Client: The target is thioredoxin domain-containing protein 17 from Opisthorchis felineus: MRERKERFADSVEQVEQYTKDALNCQLRVYAFFIGTTDPITGDSWCPDCRTAEPIVEEATKKMSEKDLFIMCEVGDRDHWKTPTNPFRTHPVFKLTEIPTLLSFCLNSGEIGVKSRLLGDGCKDSAQVGTFFSEG

My starting nanobody, numbered sequentially along the chain, is: DVQLVESGGGVVQPGGSLRLSCVASGYTGSISSMGWYRQAPGKEREKVAHIYPSGSTDYADSAKGRFTISRDESKNTVYLQMNSLRPEDTAAYYCRAQGVFGSTHYWGQGTLVTVSS

Predicted starting complex, target first:
């Protein structure tokens, strides 16, 4: 089984660019948004994100070279709680909670969100599995 | 897998300079960020400097103004330029690379920096 492409992002601009480039190459694009991780432990400050991460990681093992998976850190706790966090205000991402999974599509050459899996859904292996199957 | 190889450590007098290099090899497209950490005898390993995919950098207070982290254009090599070295900078310095998942991270074997008269 061939490995999927992976990218790390910590800005809305990075997610936009990676997504647009990949969609233009006919890849399926998924992004997983979490609170910023401790660089030593790798653990997000967000408990729900810590629970979801191994579930999402396991699900990505079934992805292929036709897929792009983006891991995106949205900021530390204080920055995420700020209403003007760019991921909350972004006209396409419009995040309301973390963890969140998005899949993307092109609408007339512009990025759109195809599907969203919010919060507790990211901690449910069956829902996560379905999410990646429907991309 | 990703493998990290550090180089550039050594013995230097106070006020001196060293440049550490860390070369990543293997499946490097999955590396999200890279950084330098250090561990002095009897102390916990601590962040020294970190560089994110955006090019943004982050430094420990003890390193600010004296150390500079940078990355080559391939993004497979990071450097730590250490100036105005002090005896308290004596430590094993480790390169760290973060994969896309927190459970996935890579450490080098370390390179020893000794600052002494």
């Amino acid at each position: 089984m061939r490995e999927r492409k992976e990218r790390f992002a910590d800005s809305v601009e990075q997610v936009e660019q990676y997504t647009k480039d990949a969609l233009n190459c006919q890849l399926r694009v998924y992004a997983f948004f979490i609170g910023t991780t401790d660089p030593i432990t790798g653990d997000s400050w967000c408990p729900d994100c810590r629970t979801a991460e191994p579930i999402v990681e396991e699900a990505t093992k079934k992805m292929s070279e036709k897929d792009l998976f983006i891991m995106c850190e949205v900021g530390d706790r204080d920055h995420w709680k700020t209403p003007t966090n760019p991921f909350r205000t972004h006209p396409v991402f419009k995040l309301t909670e973390i963890p969140t999974l998005l899949s993307f599509c092109l609408n007339s050459g512009e990025i759109g969100v195809k599907s969203r899996l919010l919060g507790d859904g990211c901690k449910d292996s069956a829902q996560v599995g379905t999410f990646f199957s429907e991309g | 897998d990703v493998q990290l190889v550090e180089s550039g450590g050594g013995v230097v007098q106070p006020g001196g300079s060293l440049r550490l290099s860390c070369v990543a090899s293997g499946y490097t497209g999955s590396i999200s960020s890279m950084g330098w950490y250090r561990q002095a005898p009897g102390k916990e390993r601590e962040k020294v400097a970190h560089i994110y995919p955006s090019g943004s950098t982050d430094y420990a207070d003890s390193a600010k103004g004296r150390f500079t982290i940078s990355r080559d254009e391939s993004k497979n090599t990071v450097y730590l330029q250490m100036n105005s070295l002090r005896p308290e900078d004596t430590a094993a310095y480790y390169c760290r690379a973060q994969g896309v998942f927190g459970s996935t991270h890579y450490w080098g074997q370390g390179t020893l920096v000794t600052v002494s008269s």

Consultant: Every structure and outcome here is a computed prediction, with no laboratory measurement behind it.

Client: Is it correct to say that Val100→Lys outperforms the parent, my starting design?

Consultant: No, it is predicted to underperform. Val100, in the binder's CDR3, rests against the target's Glu6 and Met71, whereas the lysine variant has no reliable bound position. A compact nonpolar side chain probably suits that spot better than a long charged one. Valine stays.

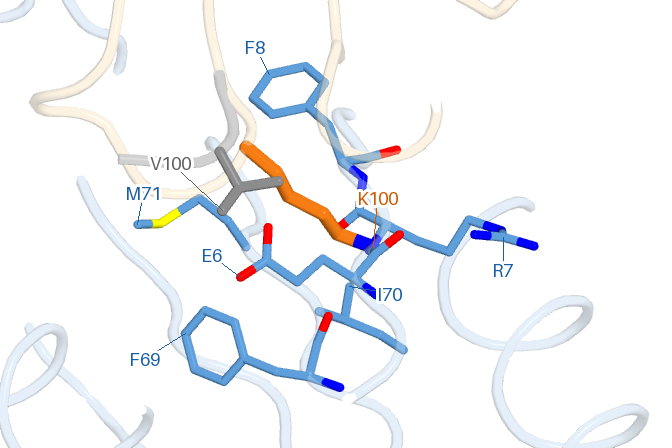
Val100→Lys laid onto the parent's pose near target Glu6 and Met71, with the old side chain gray, the new one orange and target residues blue. These views use one predicted model apiece and draw its polar contacts as dashes; the discussion ignores those that don't recur across predictions.

Client: Give me a verdict on Ser30→Thr: tighter, looser or the same?

Consultant: About the same, as modelled. Ser30 in CDR1 only grazes target Glu6, while threonine packs against it and forms hydrogen bonds involving both backbones. The added contacts bring no clear benefit, so the parent keeps serine.

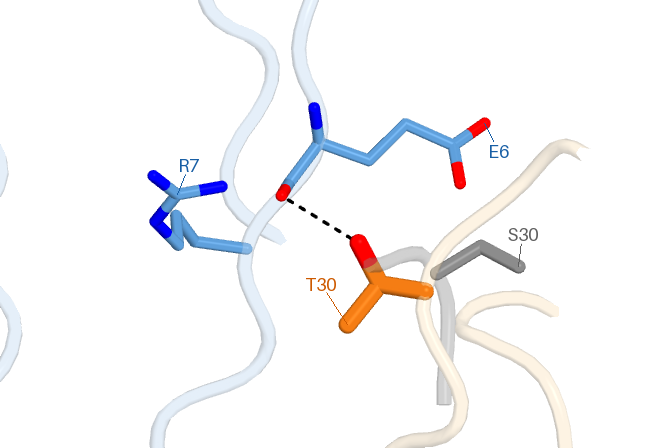
Ser30→Thr beside target Glu6 and Arg7.

Client: My colleague thinks Gly29→Asp/Ser32→Thr binds more poorly than the parent. Is that true?

Consultant: No, it is predicted to bind more strongly. In CDR1, Gly29 hardly reaches the target, but aspartate forms a salt bridge with target Arg7 and a backbone-to-backbone hydrogen bond with target Phe8. Thr32 lies against Phe8 as serine did, and binder Tyr52 gains contact with target Thr37. The charge pairing may help, though neither replacement is tested alone. This becomes the parent.

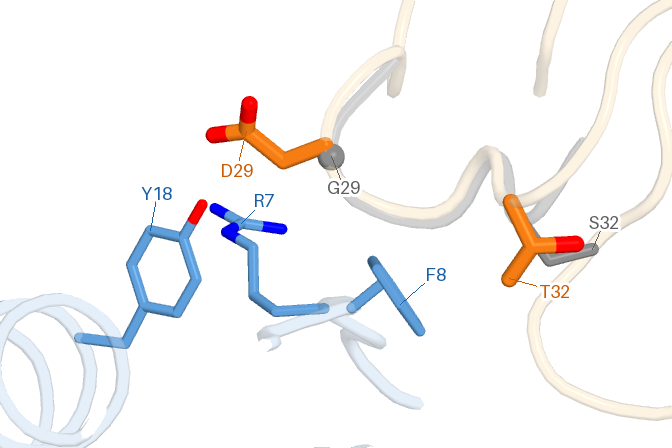
Gly29→Asp/Ser32→Thr near target Arg7 and Phe8, with the old binder laid onto the new pose.

Client: So if I introduce Gly102→Asp, does binding go down?

Consultant: No, predicted binding holds steady. This CDR3 position keeps its backbone hydrogen bond to target Glu53, although the new carboxylate sits near the target's acidic Asp43 and Glu53. The repulsion you might expect brings no evident penalty. The parent is unchanged.

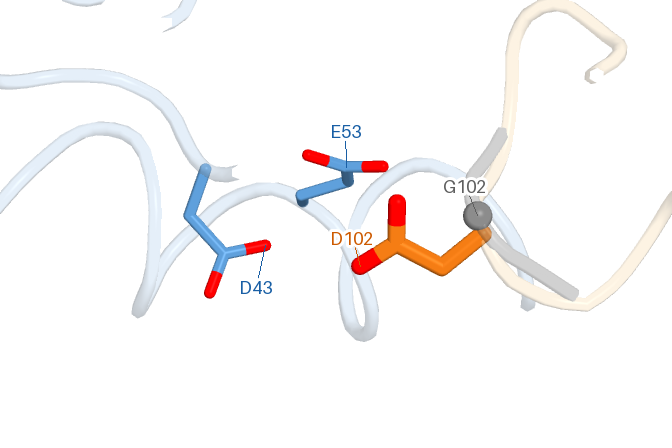
Gly102→Asp beside target Asp43 and Glu53.

Client: Does Tyr27→Ile help or hurt?

Consultant: It hurts predicted binding badly. Tyr27 in CDR1 has no consistent target contact, yet the isoleucine variant cannot be placed with confidence. The contacts don't explain this; perhaps the aromatic ring supports the loop's shape. Tyrosine stays.

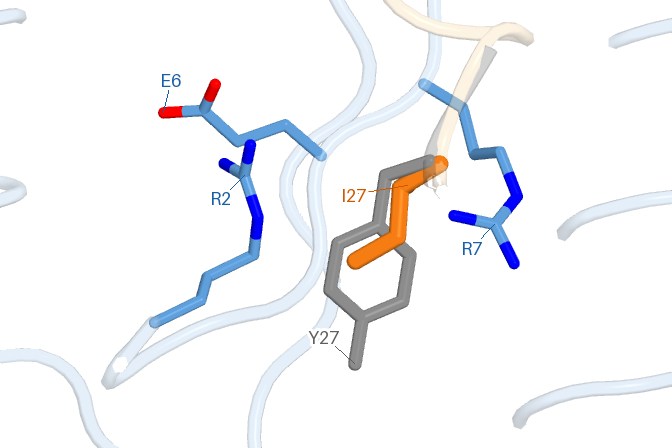
Tyr27→Ile laid onto the parent's pose near target Arg2, Glu6 and Arg7.

Client: Is Phe101→Tyr/Ser103→Ile likely to hurt the interaction?

Consultant: Yes, the predicted loss is large. In the parent's CDR3, Phe101 nestles among the target's helix residues Glu53, Val56 and Glu57 and strand residues Phe69 and Met71, while Ser103 hydrogen-bonds to that Glu57. The variant adds a hydroxyl to the ring, removes the one at 103 and has no dependable pose. This trial cannot separate the two effects, and neither replacement is kept.

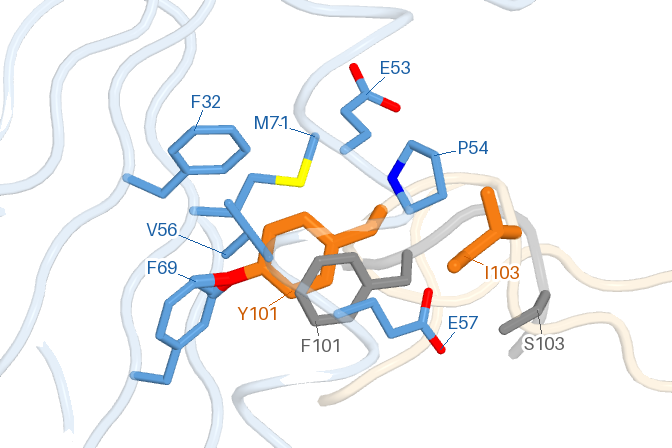
Phe101→Tyr/Ser103→Ile among target Glu53, Val56, Glu57, Phe69 and Met71.

Client: Would it be correct to say Ile31→Glu/Tyr52→Met outperforms the parent?

Consultant: No, it is computed to fall far short. Binder Ile31 brushes target Phe8, and Tyr52 in CDR2 lies against target Thr37 and Pro39. The variant's placement is uncertain. Either a charge near the phenyl ring or the loss of a flat surface against proline could be responsible. Both replacements are dropped.

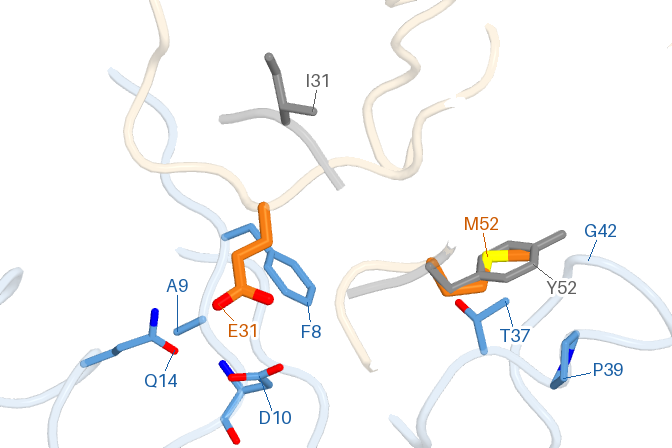
Ile31→Glu/Tyr52→Met laid onto the parent's pose near target Phe8, Thr37 and Pro39.

Client: Tighter, looser or the same for Ser30→Lys/Thr104→Tyr?

Consultant: Much looser, by prediction. In this parent, Ser30 sits against target Glu6, and Thr104 in CDR3 skims target Glu57. No convincing complex emerges with the larger side chains. Crowding is possible at either position, so the parent stands.

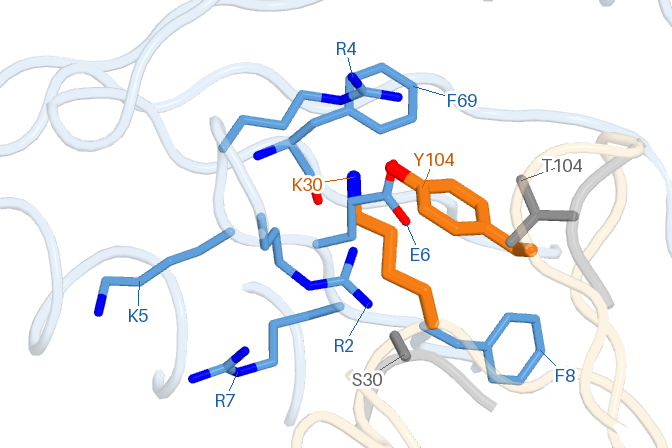
Ser30→Lys/Thr104→Tyr laid onto the parent's pose near target Arg4, Glu6 and Arg7.

Client: My colleague expects Ser30→Asp/Tyr52→Glu to bind more poorly. Do you agree?

Consultant: Yes, modelled binding is far poorer. There is no trustworthy pose to inspect, but aspartate might repel target Glu6, and glutamate gives up the ring that covers target Thr37 and Pro39. Neither is carried forward.

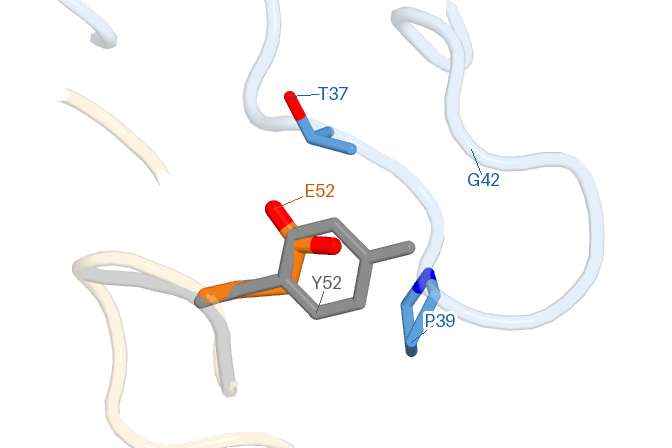
Tyr52→Glu laid onto the parent's pose near target Thr37, Pro39 and Gly42.

Client: If I introduce Ser30→Trp/Phe101→Arg, does binding go down?

Consultant: Yes, it is predicted to drop sharply. A bulky ring replaces the small serine beside target Glu6, and a charge replaces the ring against target Val56, Phe69 and Met71. Either could explain why the variant finds no settled position. The parent stays.

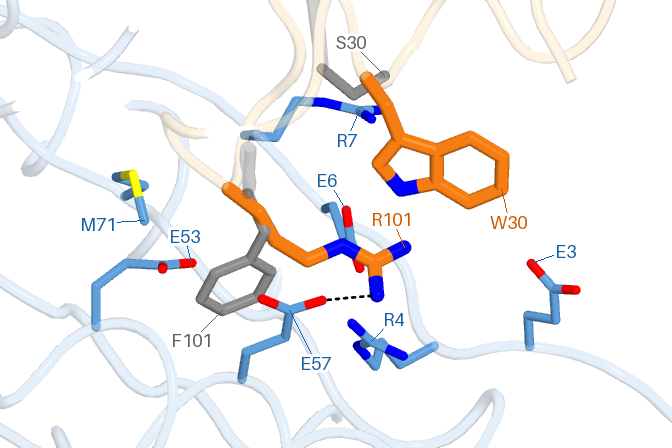
Ser30→Trp/Phe101→Arg with target Glu6, Arg7, Glu53, Glu57 and Met71.

Client: Does Thr104→Pro/Tyr106→Leu help or hurt?

Consultant: It hurts greatly in the prediction. Binder Thr104 makes only glancing contact with target Glu57, and Tyr106 has no steady partner, so lost contacts don't account for the variant's uncertain pose. Proline's restricted backbone or the missing ring might reshape CDR3. Neither replacement is kept.

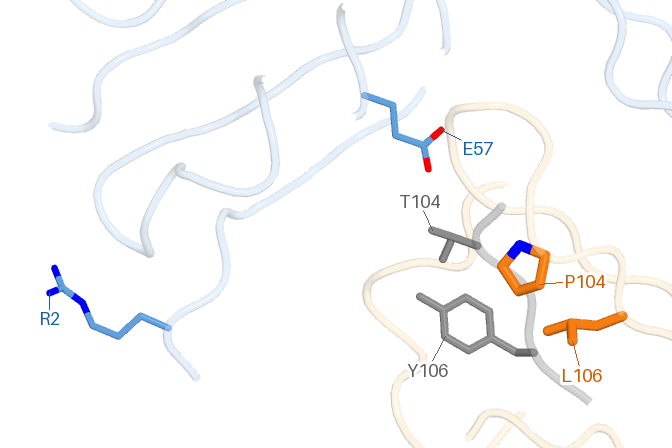
Thr104→Pro/Tyr106→Leu with target Arg2 and Glu57.

Client: Is it correct that Gly102→Arg outperforms the parent?

Consultant: Correct, it is predicted to bind better. The backbone hydrogen bond to target Glu53 remains, and arginine now reaches target Asp43, packing against it and forming a salt bridge. Since aspartate here makes little difference, this acidic patch seems to reward a long positive side chain more than it penalizes a short negative one. Arg102 joins the parent.

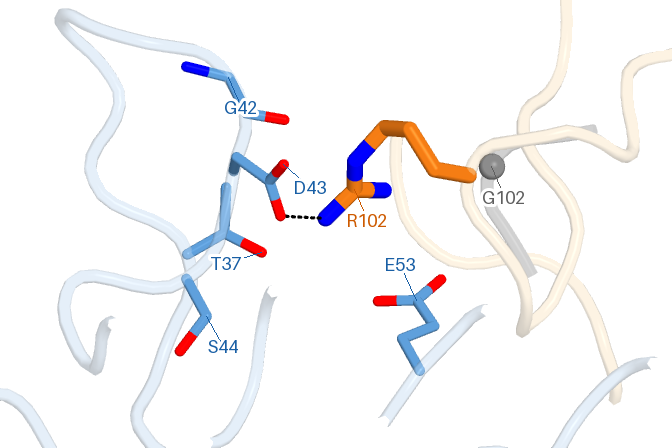
Gly102→Arg beside target Thr37, Asp43 and Glu53.

Client: What is the verdict on Phe101→Tyr alone?

Consultant: Predicted binding is about the same. Tyrosine keeps contact with target Glu57 and Phe69, but trades packing on Glu53, Val56 and Met71 for packing and hydrogen bonds with target Arg4 and Thr60. Binder Arg102 also loses its backbone bond to Glu53. Gains and losses may cancel, and phenylalanine stays. This casts suspicion on Ser103→Ile in the earlier pair, although the parent differs.

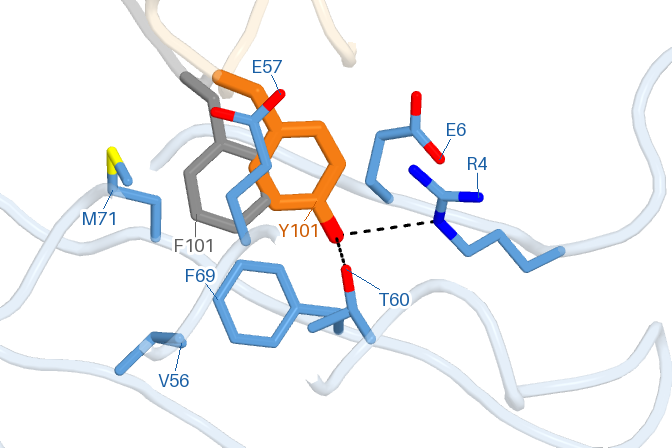
Phe101→Tyr among target Arg4, Glu57, Thr60 and Phe69.

Client: Is my colleague right that Asp58→Tyr weakens binding?

Consultant: No, it is expected to strengthen it. Asp58 in CDR2 just reaches target Pro39, and tyrosine lightly touches both Pro39 and Ile40. An uncharged ring may suit that nonpolar stretch of loop, but such faint contacts don't establish the reason. Tyr58 is carried forward.

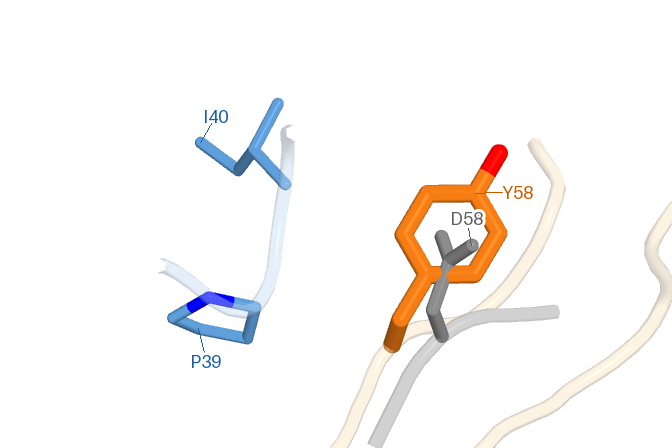
Asp58→Tyr beside target Pro39 and Ile40.

Client: So with Asp29→Tyr/Thr32→Val, does binding go down?

Consultant: No, computed binding goes up. Tyr29 gives up the salt bridge but still lies against target Arg7, and Val32 keeps the contact with target Phe8. Binder Tyr27 gains a hydrogen bond to Arg7, and binder Ser30 gains one to target Glu6. Aromatic rings pair well with arginine, and valine offers Phe8 a wholly nonpolar partner, but neither replacement can take the credit alone. Both enter the parent.

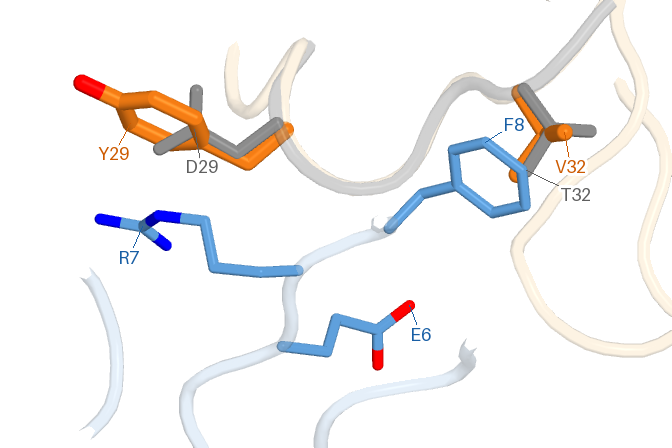
Asp29→Tyr/Thr32→Val beside target Glu6, Arg7 and Phe8.

Client: Is Phe101→Arg by itself likely to hurt?

Consultant: Yes, it is predicted to hurt. Arginine still touches target Glu57 but loses Glu53, Val56, Phe69 and Met71, and lies against the target's like-charged Arg4. Binder Arg102 and Ser103 gain backbone hydrogen bonds to Glu57. However, Arg102 loses its hydrogen bond to target Thr37 and its packing on Asp43, and binder Ser30 keeps only packing with target Glu6. Given that tyrosine is tolerated, the site appears to prefer an aromatic ring. Phenylalanine stays.

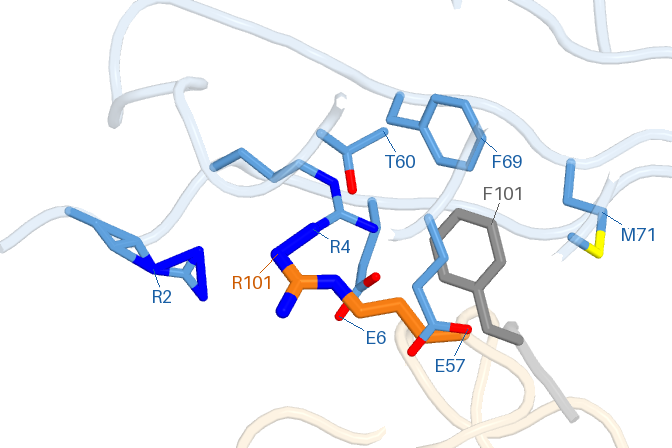
Phe101→Arg among target Arg4, Glu57, Phe69 and Met71.

Client: Which design comes out best overall?

Consultant: The one carrying Gly29→Tyr/Ser32→Val/Asp58→Tyr/Gly102→Arg relative to the start. It is predicted to bind far better than the starting design, with a confidently modelled interface.

Its sequence is: DVQLVESGGGVVQPGGSLRLSCVASGYTYSIVSMGWYRQAPGKEREKVAHIYPSGSTYYADSAKGRFTISRDESKNTVYLQMNSLRPEDTAAYYCRAQGVFRSTHYWGQGTLVTVSS

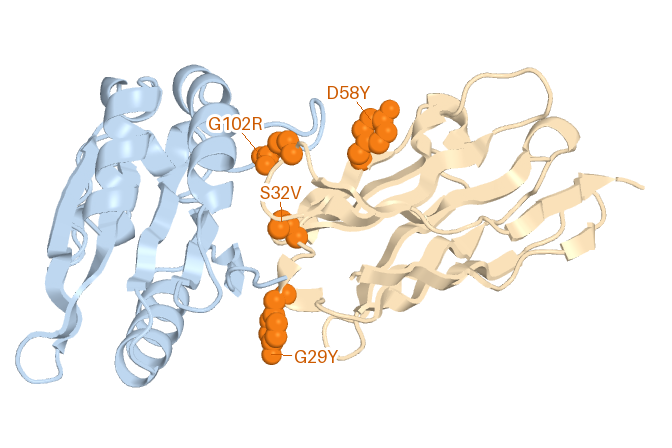
The whole final complex, with the target pale blue, the binder pale orange and side chains that differ from the start as orange spheres.

Client: What does this target want from a binder?

Consultant: In the binder's CDR3, the predictions favor a nonpolar center with polar neighbors. That means compact Val100 against target Glu6 and Met71, and an aromatic ring at 101, where phenylalanine meets target Val56, Phe69 and Met71. Beside them, Arg102 forms salt bridges with target Asp43, Glu53 and Glu73 in the final complex, and Ser103 hydrogen-bonds to target Glu57.

In CDR1, they favor tyrosines at 27 and 29 by target Arg7, a small hydroxyl side chain at 30 by Glu6, and a small residue such as valine at 32 against Phe8. In CDR2, they favor keeping Tyr52 on target Thr37 and Pro39, and tyrosine over aspartate at 58.

They argue against positive charge at binder positions 100 and 101, despite the acidic target residues nearby, and against isoleucine at 27. Paired replacements also suggest, less firmly, avoiding bulk or charge at 30 and the loss of Tyr52 or Ser103. Even the binder's Thr104 and Tyr106 deserve care, since a residue with little target contact is not necessarily free to change.